Q: The target is an antibiotic biosynthesis monooxygenase from Planctomycetaceae: MALSELHPLAQEVSAQLGDHQGEFHMLVRFQVRNEHGPQLLNAFKTPITETRKEEGNIGYRVVQLATSQETFVVLEHWRNLAALDSHLKQPYLATLLDNLEPILTEPPAVDVFIEK

The starting nanobody, numbered sequentially, is: QVQLVESGGGLVQPGGSLRLSCVASGFTDDSFGGNWFRQAPGKEREFVAGVGYDDSYTYYADSVKGRFTVSRDDAKNTVYLQMNSLKPEDTGVYYCKRLDRDTFGELWGQGTQVTVSS

Predicted complex (target, then binder):
Amino acid sequence: MALSELHPLAQEVSAQLGDHQGEFHMLVRFQVRNEHGPQLLNAFKTPITETRKEEGNIGYRVVQLATSQETFVVLEHWRNLAALDSHLKQPYLATLLDNLEPILTEPPAVDVFIEK
Amino acid sequence: QVQLVESGGGLVQPGGSLRLSCVASGFTDDSFGGNWFRQAPGKEREFVAGVGYDDSYTYYADSVKGRFTVSRDDAKNTVYLQMNSLKPEDTGVYYCKRLDRDTFGELWGQGTQVTVSS
Repeated sequence: MALSELHPLAQEVSAQLGDHQGEFHMLVRFQVRNEHGPQLLNAFKTPITETRKEEGNIGYRVVQLATSQETFVVLEHWRNLAALDSHLKQPYLATLLDNLEPILTEPPAVDVFIEK
Repeated sequence: QVQLVESGGGLVQPGGSLRLSCVASGFTDDSFGGNWFRQAPGKEREFVAGVGYDDSYTYYADSVKGRFTVSRDDAKNTVYLQMNSLKPEDTGVYYCKRLDRDTFGELWGQGTQVTVSS
């Protein structure tokens, strides 16, 4: 698949990976007000289940920062860039982001990691 | 590509009502929820109300609960803010905001002025 056909976030991840091929990890941070943690977790129920069924997903877990009830991180592990691209185009991700938008206090933050 | 345009602001007496609209324009896509913020002179921008894809994801700042109602009309790609029982402290520029799902950036409208004065 040509780079220009990738989802814009997958293009950004591709740029960060450079020449790296194969597996990579992502941390995606979500910030909410304290009282909205339950709503965030509820919105993630379907995305967690469906993402773990995706062929290219190795891991997908929602965790909360131990020292703050306002910070959640999705720990994501992908076989390759094409797997992430396919994930980013799923309807349940669009629904998730629309439902989270009213409770987010900051835009989601993405960090990309390569295992050493 | 998506532009957000607010309208419906104006001058109103305390106790009055206004209805704000936020229209998403650009290429046609699925309707989205949206958020309302406001900024009074000399103050930081603050959250007012928001609605997600699912109606159960509807939220209000404490200062407006019971007086303001946020809603959406998917056929028109529009999010509304019905403001009742307006007070002078509701004065400010009201902005709609959406998350750009493609970049995780923030999309902001240019704002509409609401002035509540006796």

A: All structures and binding changes here are a computational model's predictions, not observations.

Q: In the binder's CDR3, Arg98 grazes target Glu101 and Thr103 grazes target Leu9. Is R98N+T103R an upgrade?

A: No, a large predicted downgrade from the parent, the best design so far. No reliable pose emerges, and such faint contacts don't explain why.

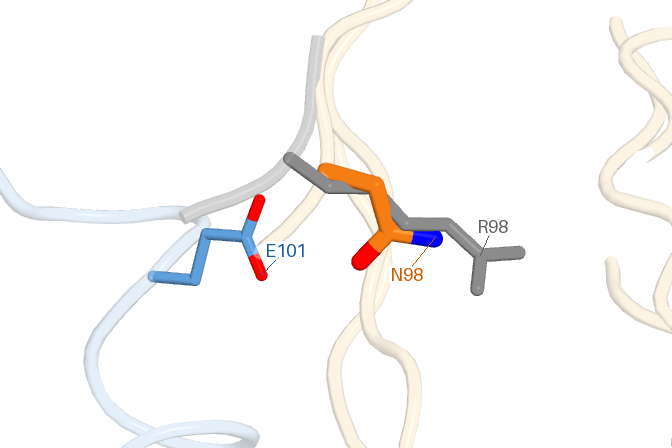
R98N overlaid on the parent's pose near target Glu101, with the old side chain gray, the new orange and the target blue. Here and below, any dashes link polar atoms that lie close in one sampled model; only those that persist from model to model count as bonds in the text.

Q: Binder Phe104 rests against target Leu9, Leu97, Pro108 and Val110. Does R98V+F104T weaken binding?

A: Yes, it is predicted to be far weaker, with no dependable pose. Threonine probably cannot cover that hydrophobic patch, though losing Arg98 may also matter.

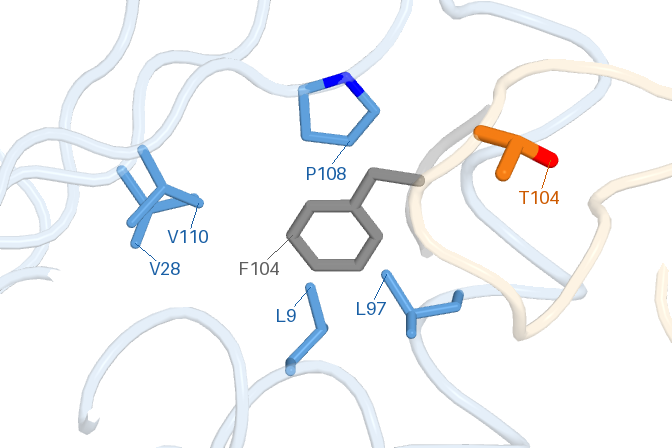
F104T overlaid near target Leu9, Val28, Leu97, Pro108 and Val110.

Q: Consider F32L+G50A. Binder Phe32, in CDR1, lies against target Asp98, and Gly50, in CDR2, brushes target Pro102. Does this raise, lower or preserve binding?

A: It lowers predicted binding. Leu32 hardly reaches Asp98, while Ala50 meets Pro102 and binder Asn35 loses it. The added methyl may crowd its neighbor.

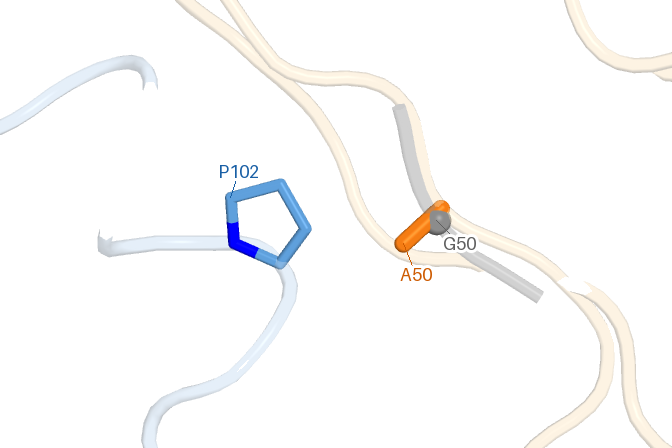
G50A beside target Pro102.

Q: Binder Tyr57 contacts target Gln39, Ala43 and Asn99, hydrogen-bonding to Asn42 and Ala43's backbone. Binder Arg101 touches target Ala94 and Leu97 and salt-bridges Asp98. Is Y57F+R101D an upgrade?

A: No, a steep predicted downgrade, without a trustworthy pose. Phenylalanine lacks the hydroxyl, and aspartate likely repels Asp98.

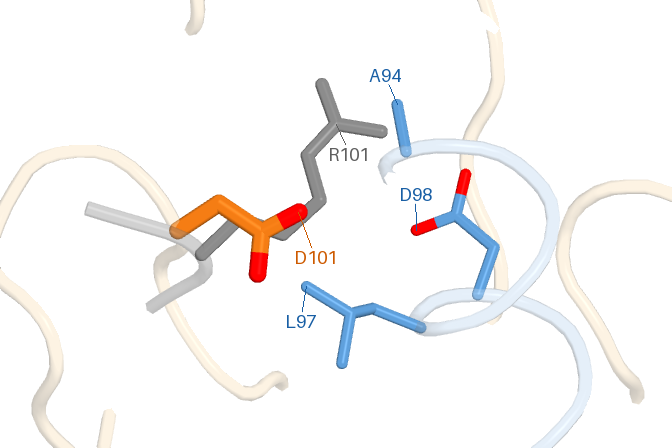
R101D overlaid near target Ala94, Leu97 and Asp98.

Q: Binder Tyr53 leans on target Thr95, its backbone bonding to Asn99, and binder Glu106 touches target Pro107. Does Y53G+E106D weaken binding?

A: No, predicted binding is stronger, and this becomes the parent. Gly53 keeps the backbone bond and Asp106 the proline contact. Binder Gly33's backbone and framework Arg72 engage target Asp98, and binder Asn35 gains a bond to target Glu101, although binder Asn35, Asp54 and Leu99 shed other contacts. Removing the ring may let the loops settle closer, but neither swap is isolated.

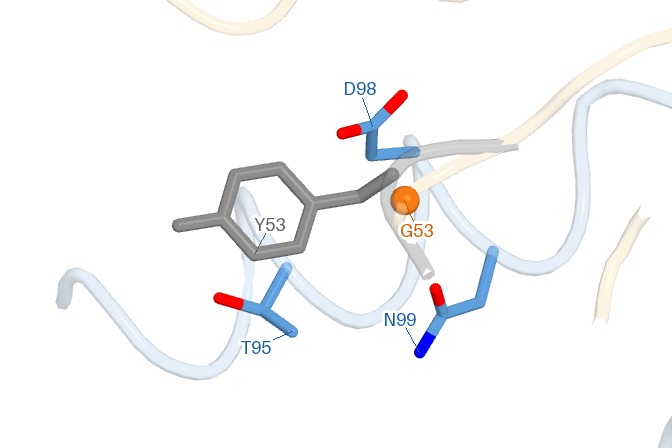
Y53G near target Thr95, Asp98 and Asn99.

Q: Consider G34K+G50T. These binder glycines skim target Glu101 and Pro102, respectively. Which way does binding move?

A: Sharply down in the prediction, with no credible pose. There may be too little room for side chains here.

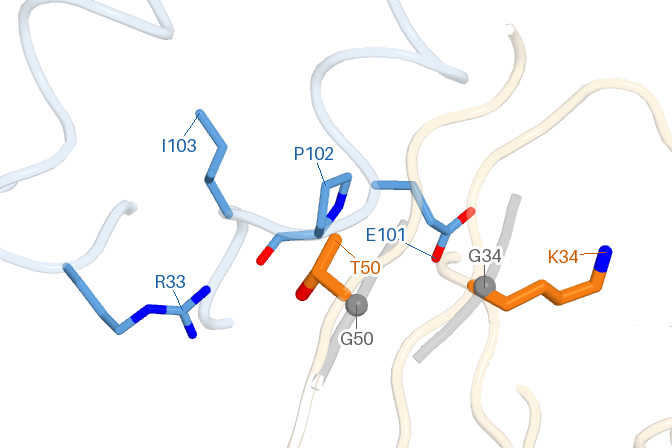
G50T and G34K overlaid near target Arg33, Glu101, Pro102 and Ile103.

Q: Binder Tyr57 now touches target Asn42, Ala43 and Asn99, while binder Arg101 contacts target Leu97 and pairs with Asp98. Is Y57K+R101E an upgrade?

A: No, a large predicted downgrade, and the pose is uncertain. As with aspartate, an acid facing Asp98 is a plausible cause.

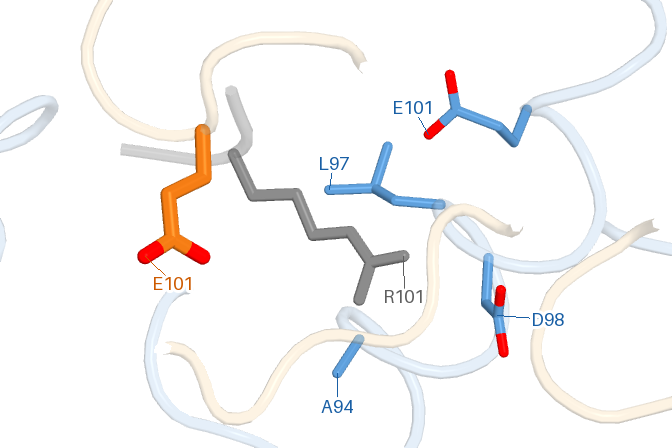
R101E overlaid near target Ala94, Leu97, Asp98 and Glu101.

Q: Binder Tyr57 still hydrogen-bonds to target Asn42, and binder Gly105 has no lasting contact. Does Y57G+G105K weaken binding?

A: No, it is predicted to be stronger and becomes the parent. Gly57 only brushes target Pro102 and Lys105 has no stable partner, but binder Asp55 and Ser56 now hydrogen-bond to target Asn99. CDR2 may fit better without the ring, though lysine could contribute indirectly.

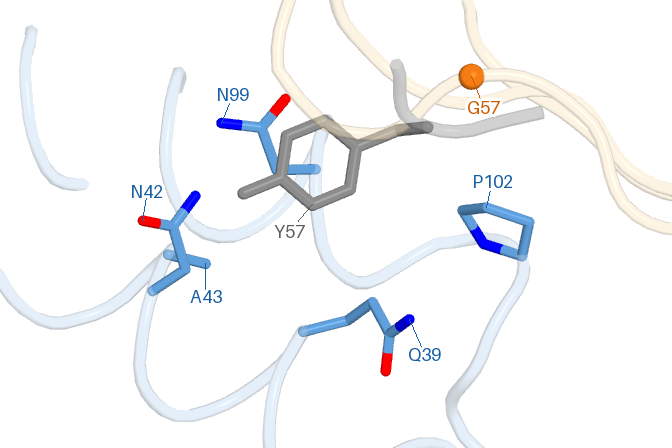
Y57G near target Gln39, Asn42, Ala43, Asn99 and Pro102.

Q: Consider G53H+D102H. Binder Gly53's backbone bonds to target Asp98 and Asn99; binder Asp102 bonds to target His7 and touches Pro8. What happens to binding?

A: Predicted binding falls steeply. His53 merely rests on Asp98, while His102 touches His7 and Pro8 and bonds to target Leu9's backbone. Binder Gly33, Asn35 and Asp55 lose hydrogen bonds, suggesting that bulk displaces the loops.

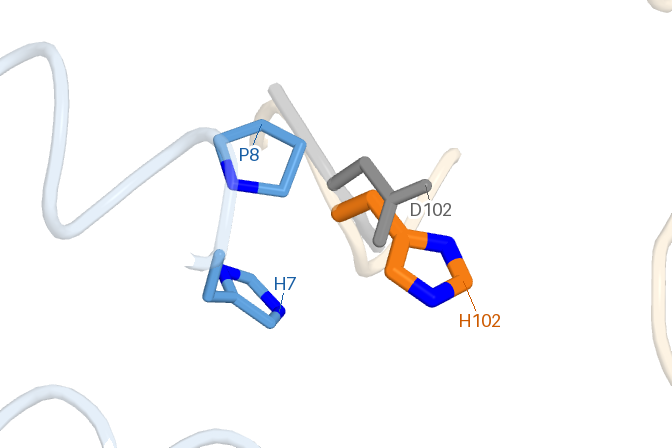
D102H beside target His7 and Pro8.

Q: Binder Ser31 grazes target Asp98. Binder Leu99 touches target Pro107 and Pro108, its backbone bonding to Glu101. Is S31G+L99N an upgrade?

A: No, a major predicted downgrade, with no reliable pose. Polar asparagine probably suits the prolines less well than leucine.

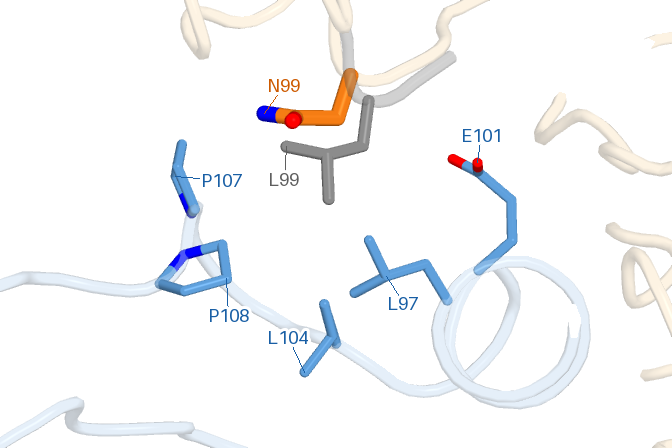
L99N overlaid near target Leu97, Glu101, Leu104, Pro107 and Pro108.

Q: Binder Gly53 bonds to target Asp98 and Asn99, and binder Ser56 to Asn99's backbone. Does G53Y+S56G weaken binding?

A: Yes, greatly, in the prediction. The restored tyrosine lies on Asp98 without those bonds, and Gly56 scarcely reaches Asn99. Binder Gly33, Asn35 and Arg72 lose polar links too, again suggesting that a ring obstructs close approach.

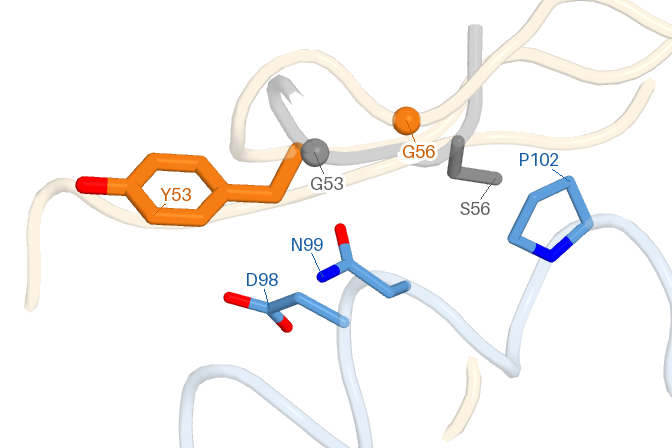
G53Y and S56G near target Asp98, Asn99 and Pro102.

Q: Consider V51N+T103W. Binder Val51 brushes target Glu101 and Pro102, and binder Thr103 brushes target Leu9. Does binding rise, fall or hold?

A: It falls far in the prediction. Trp103 reaches target Pro8 and Glu12, and Asn51 still skims Pro102, but binder Asn35 and Asp55 lose hydrogen bonds. Extra contact at the edge apparently cannot compensate.

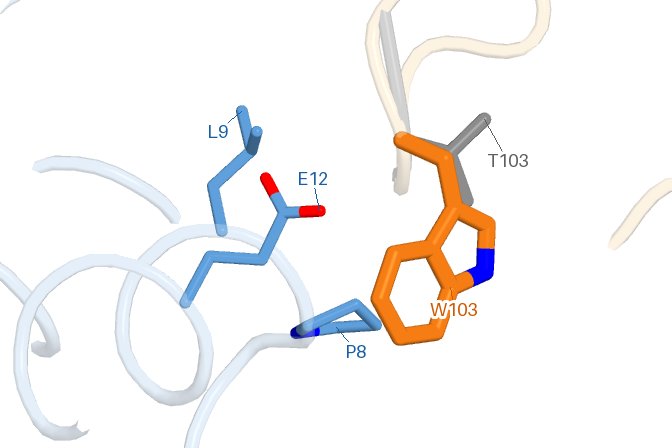
T103W near target Pro8, Leu9 and Glu12.

Q: Binder Gly50 and Arg98 lightly touch target Pro102 and Glu101, respectively. Is G50D+R98H an upgrade?

A: No, a large predicted downgrade, lacking a dependable pose. Aspartate may bring unwelcome bulk and charge near Glu101.

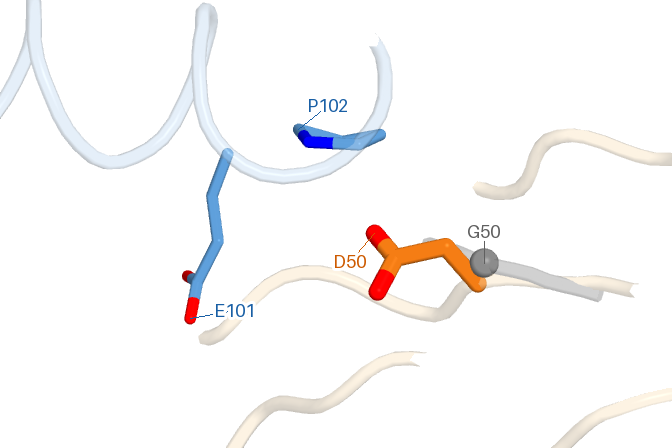
G50D near target Glu101 and Pro102.

Q: Binder Asn35 hydrogen-bonds to target Glu101, including its backbone, and binder Thr103 skims target Leu9. Does N35H+T103V weaken binding?

A: Yes, it is predicted to be much weaker. His35 touches Glu101 and target Pro102 without those bonds, and Val103 still skims Leu9. Binder Arg101 gains a salt bridge to Glu101, but binder Gly33, Asp55 and Ser56 lose bonds. Histidine probably cannot reproduce the amide's geometry.

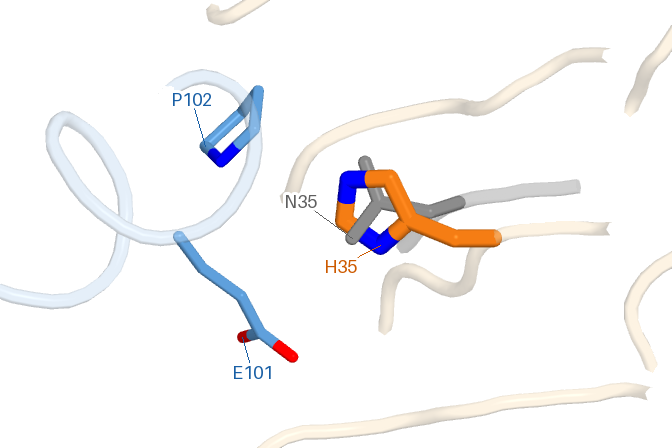
N35H beside target Glu101 and Pro102.

Q: Consider G52Y+G53T. Binder Gly52 grazes target Asp98 and Pro102, beside Gly53's backbone bonds. How does binding respond?

A: Predicted binding drops sharply, and no convincing pose remains. Side chains likely overcrowd this close approach.

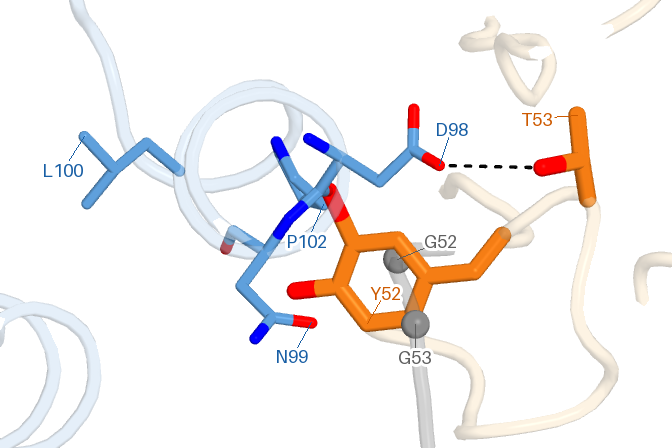
G52Y and G53T near target Asp98, Asn99, Leu100 and Pro102.

Q: Binder Gly33's backbone bonds to target Asp98, and binder Thr103 brushes target Leu9. Is G33F+T103S an upgrade?

A: No, a steep predicted downgrade. Ser103 still brushes Leu9. Phe33 meets target Glu101, as does binder Lys97, but Gly33's bond and those of binder Asp55 and Arg72 vanish. The ring may shift the binder.

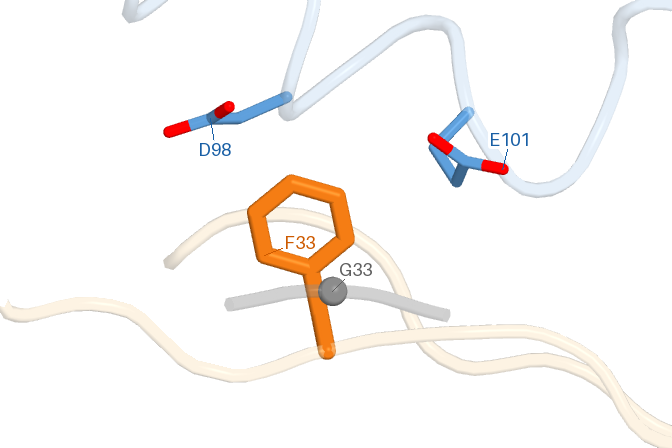
G33F near target Asp98 and Glu101.

Q: Binder Ser56 bonds to target Asn99's backbone, and binder Arg98 grazes target Glu101. Does S56K+R98Q weaken binding?

A: Yes, it is expected to be far weaker. Gln98 still grazes Glu101, but Lys56 finds no steady partner, and binder Gly33, Asn35 and Arg72 lose polar links. Lysine seems too long to replace serine's short-range bond.

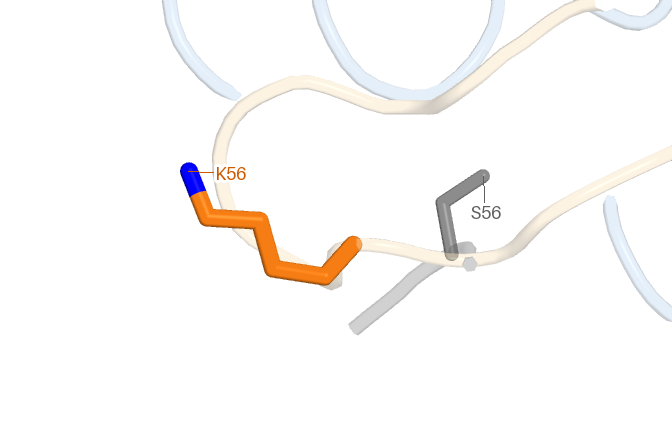
S56K with the parent overlaid on the new pose, and no target residue near enough to draw.

Q: Consider G53N+D55Q. Both binder residues use their backbones to bond to target Asn99, and Gly53 also bonds to Asp98. Does this raise, lower or preserve binding?

A: It lowers predicted binding. Asn53 bonds to Asn99 but not Asp98, Gln55 disengages, and binder Ser56 loses its bond. The loop probably sits less snugly.

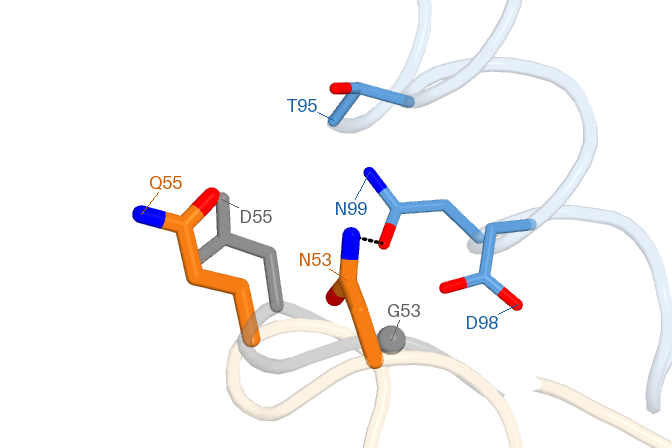
G53N and D55Q near target Thr95, Asp98 and Asn99.

Q: Which design is best overall?

A: The one carrying Y53G+Y57G+G105K+E106D, predicted to bind far better than the start, with a confidently modelled interface: QVQLVESGGGLVQPGGSLRLSCVASGFTDDSFGGNWFRQAPGKEREFVAGVGGDDSGTYYADSVKGRFTVSRDDAKNTVYLQMNSLKPEDTGVYYCKRLDRDTFKDLWGQGTQVTVSS

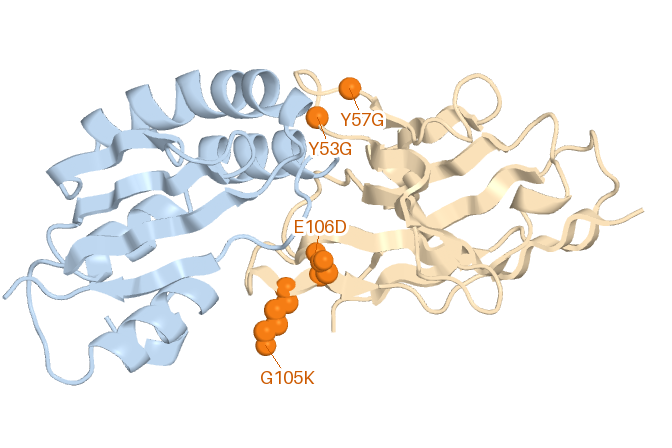
The final complex, with the target pale blue, the binder pale orange and changed side chains as orange spheres.

Q: What does this target want from a binder?

A: The predictions favor close hydrogen bonding to target Asp98, Asn99 and Glu101. On the binder, that means glycines at 33 and 53, Asn35's amide, Asp55's backbone and a short polar Ser56, with Arg72 countering Asp98's charge and a small residue at 57.

They also favor nonpolar cover nearby: binder Phe104 on target Leu9, Leu97, Pro108 and Val110, binder Leu99 on target Pro107 and Pro108, and binder Tyr59 on target His36, Pro102 and Ile103. Binder Asp102 adds a bond to target His7.

They disfavor bulk at binder positions 33, 34, 50, 52 and 53, acids at 101, polar replacements at 99 and 104, and losing Arg98, whose contacts don't explain its apparent value. Since every variant pairs its swaps, each single-position preference remains an inference.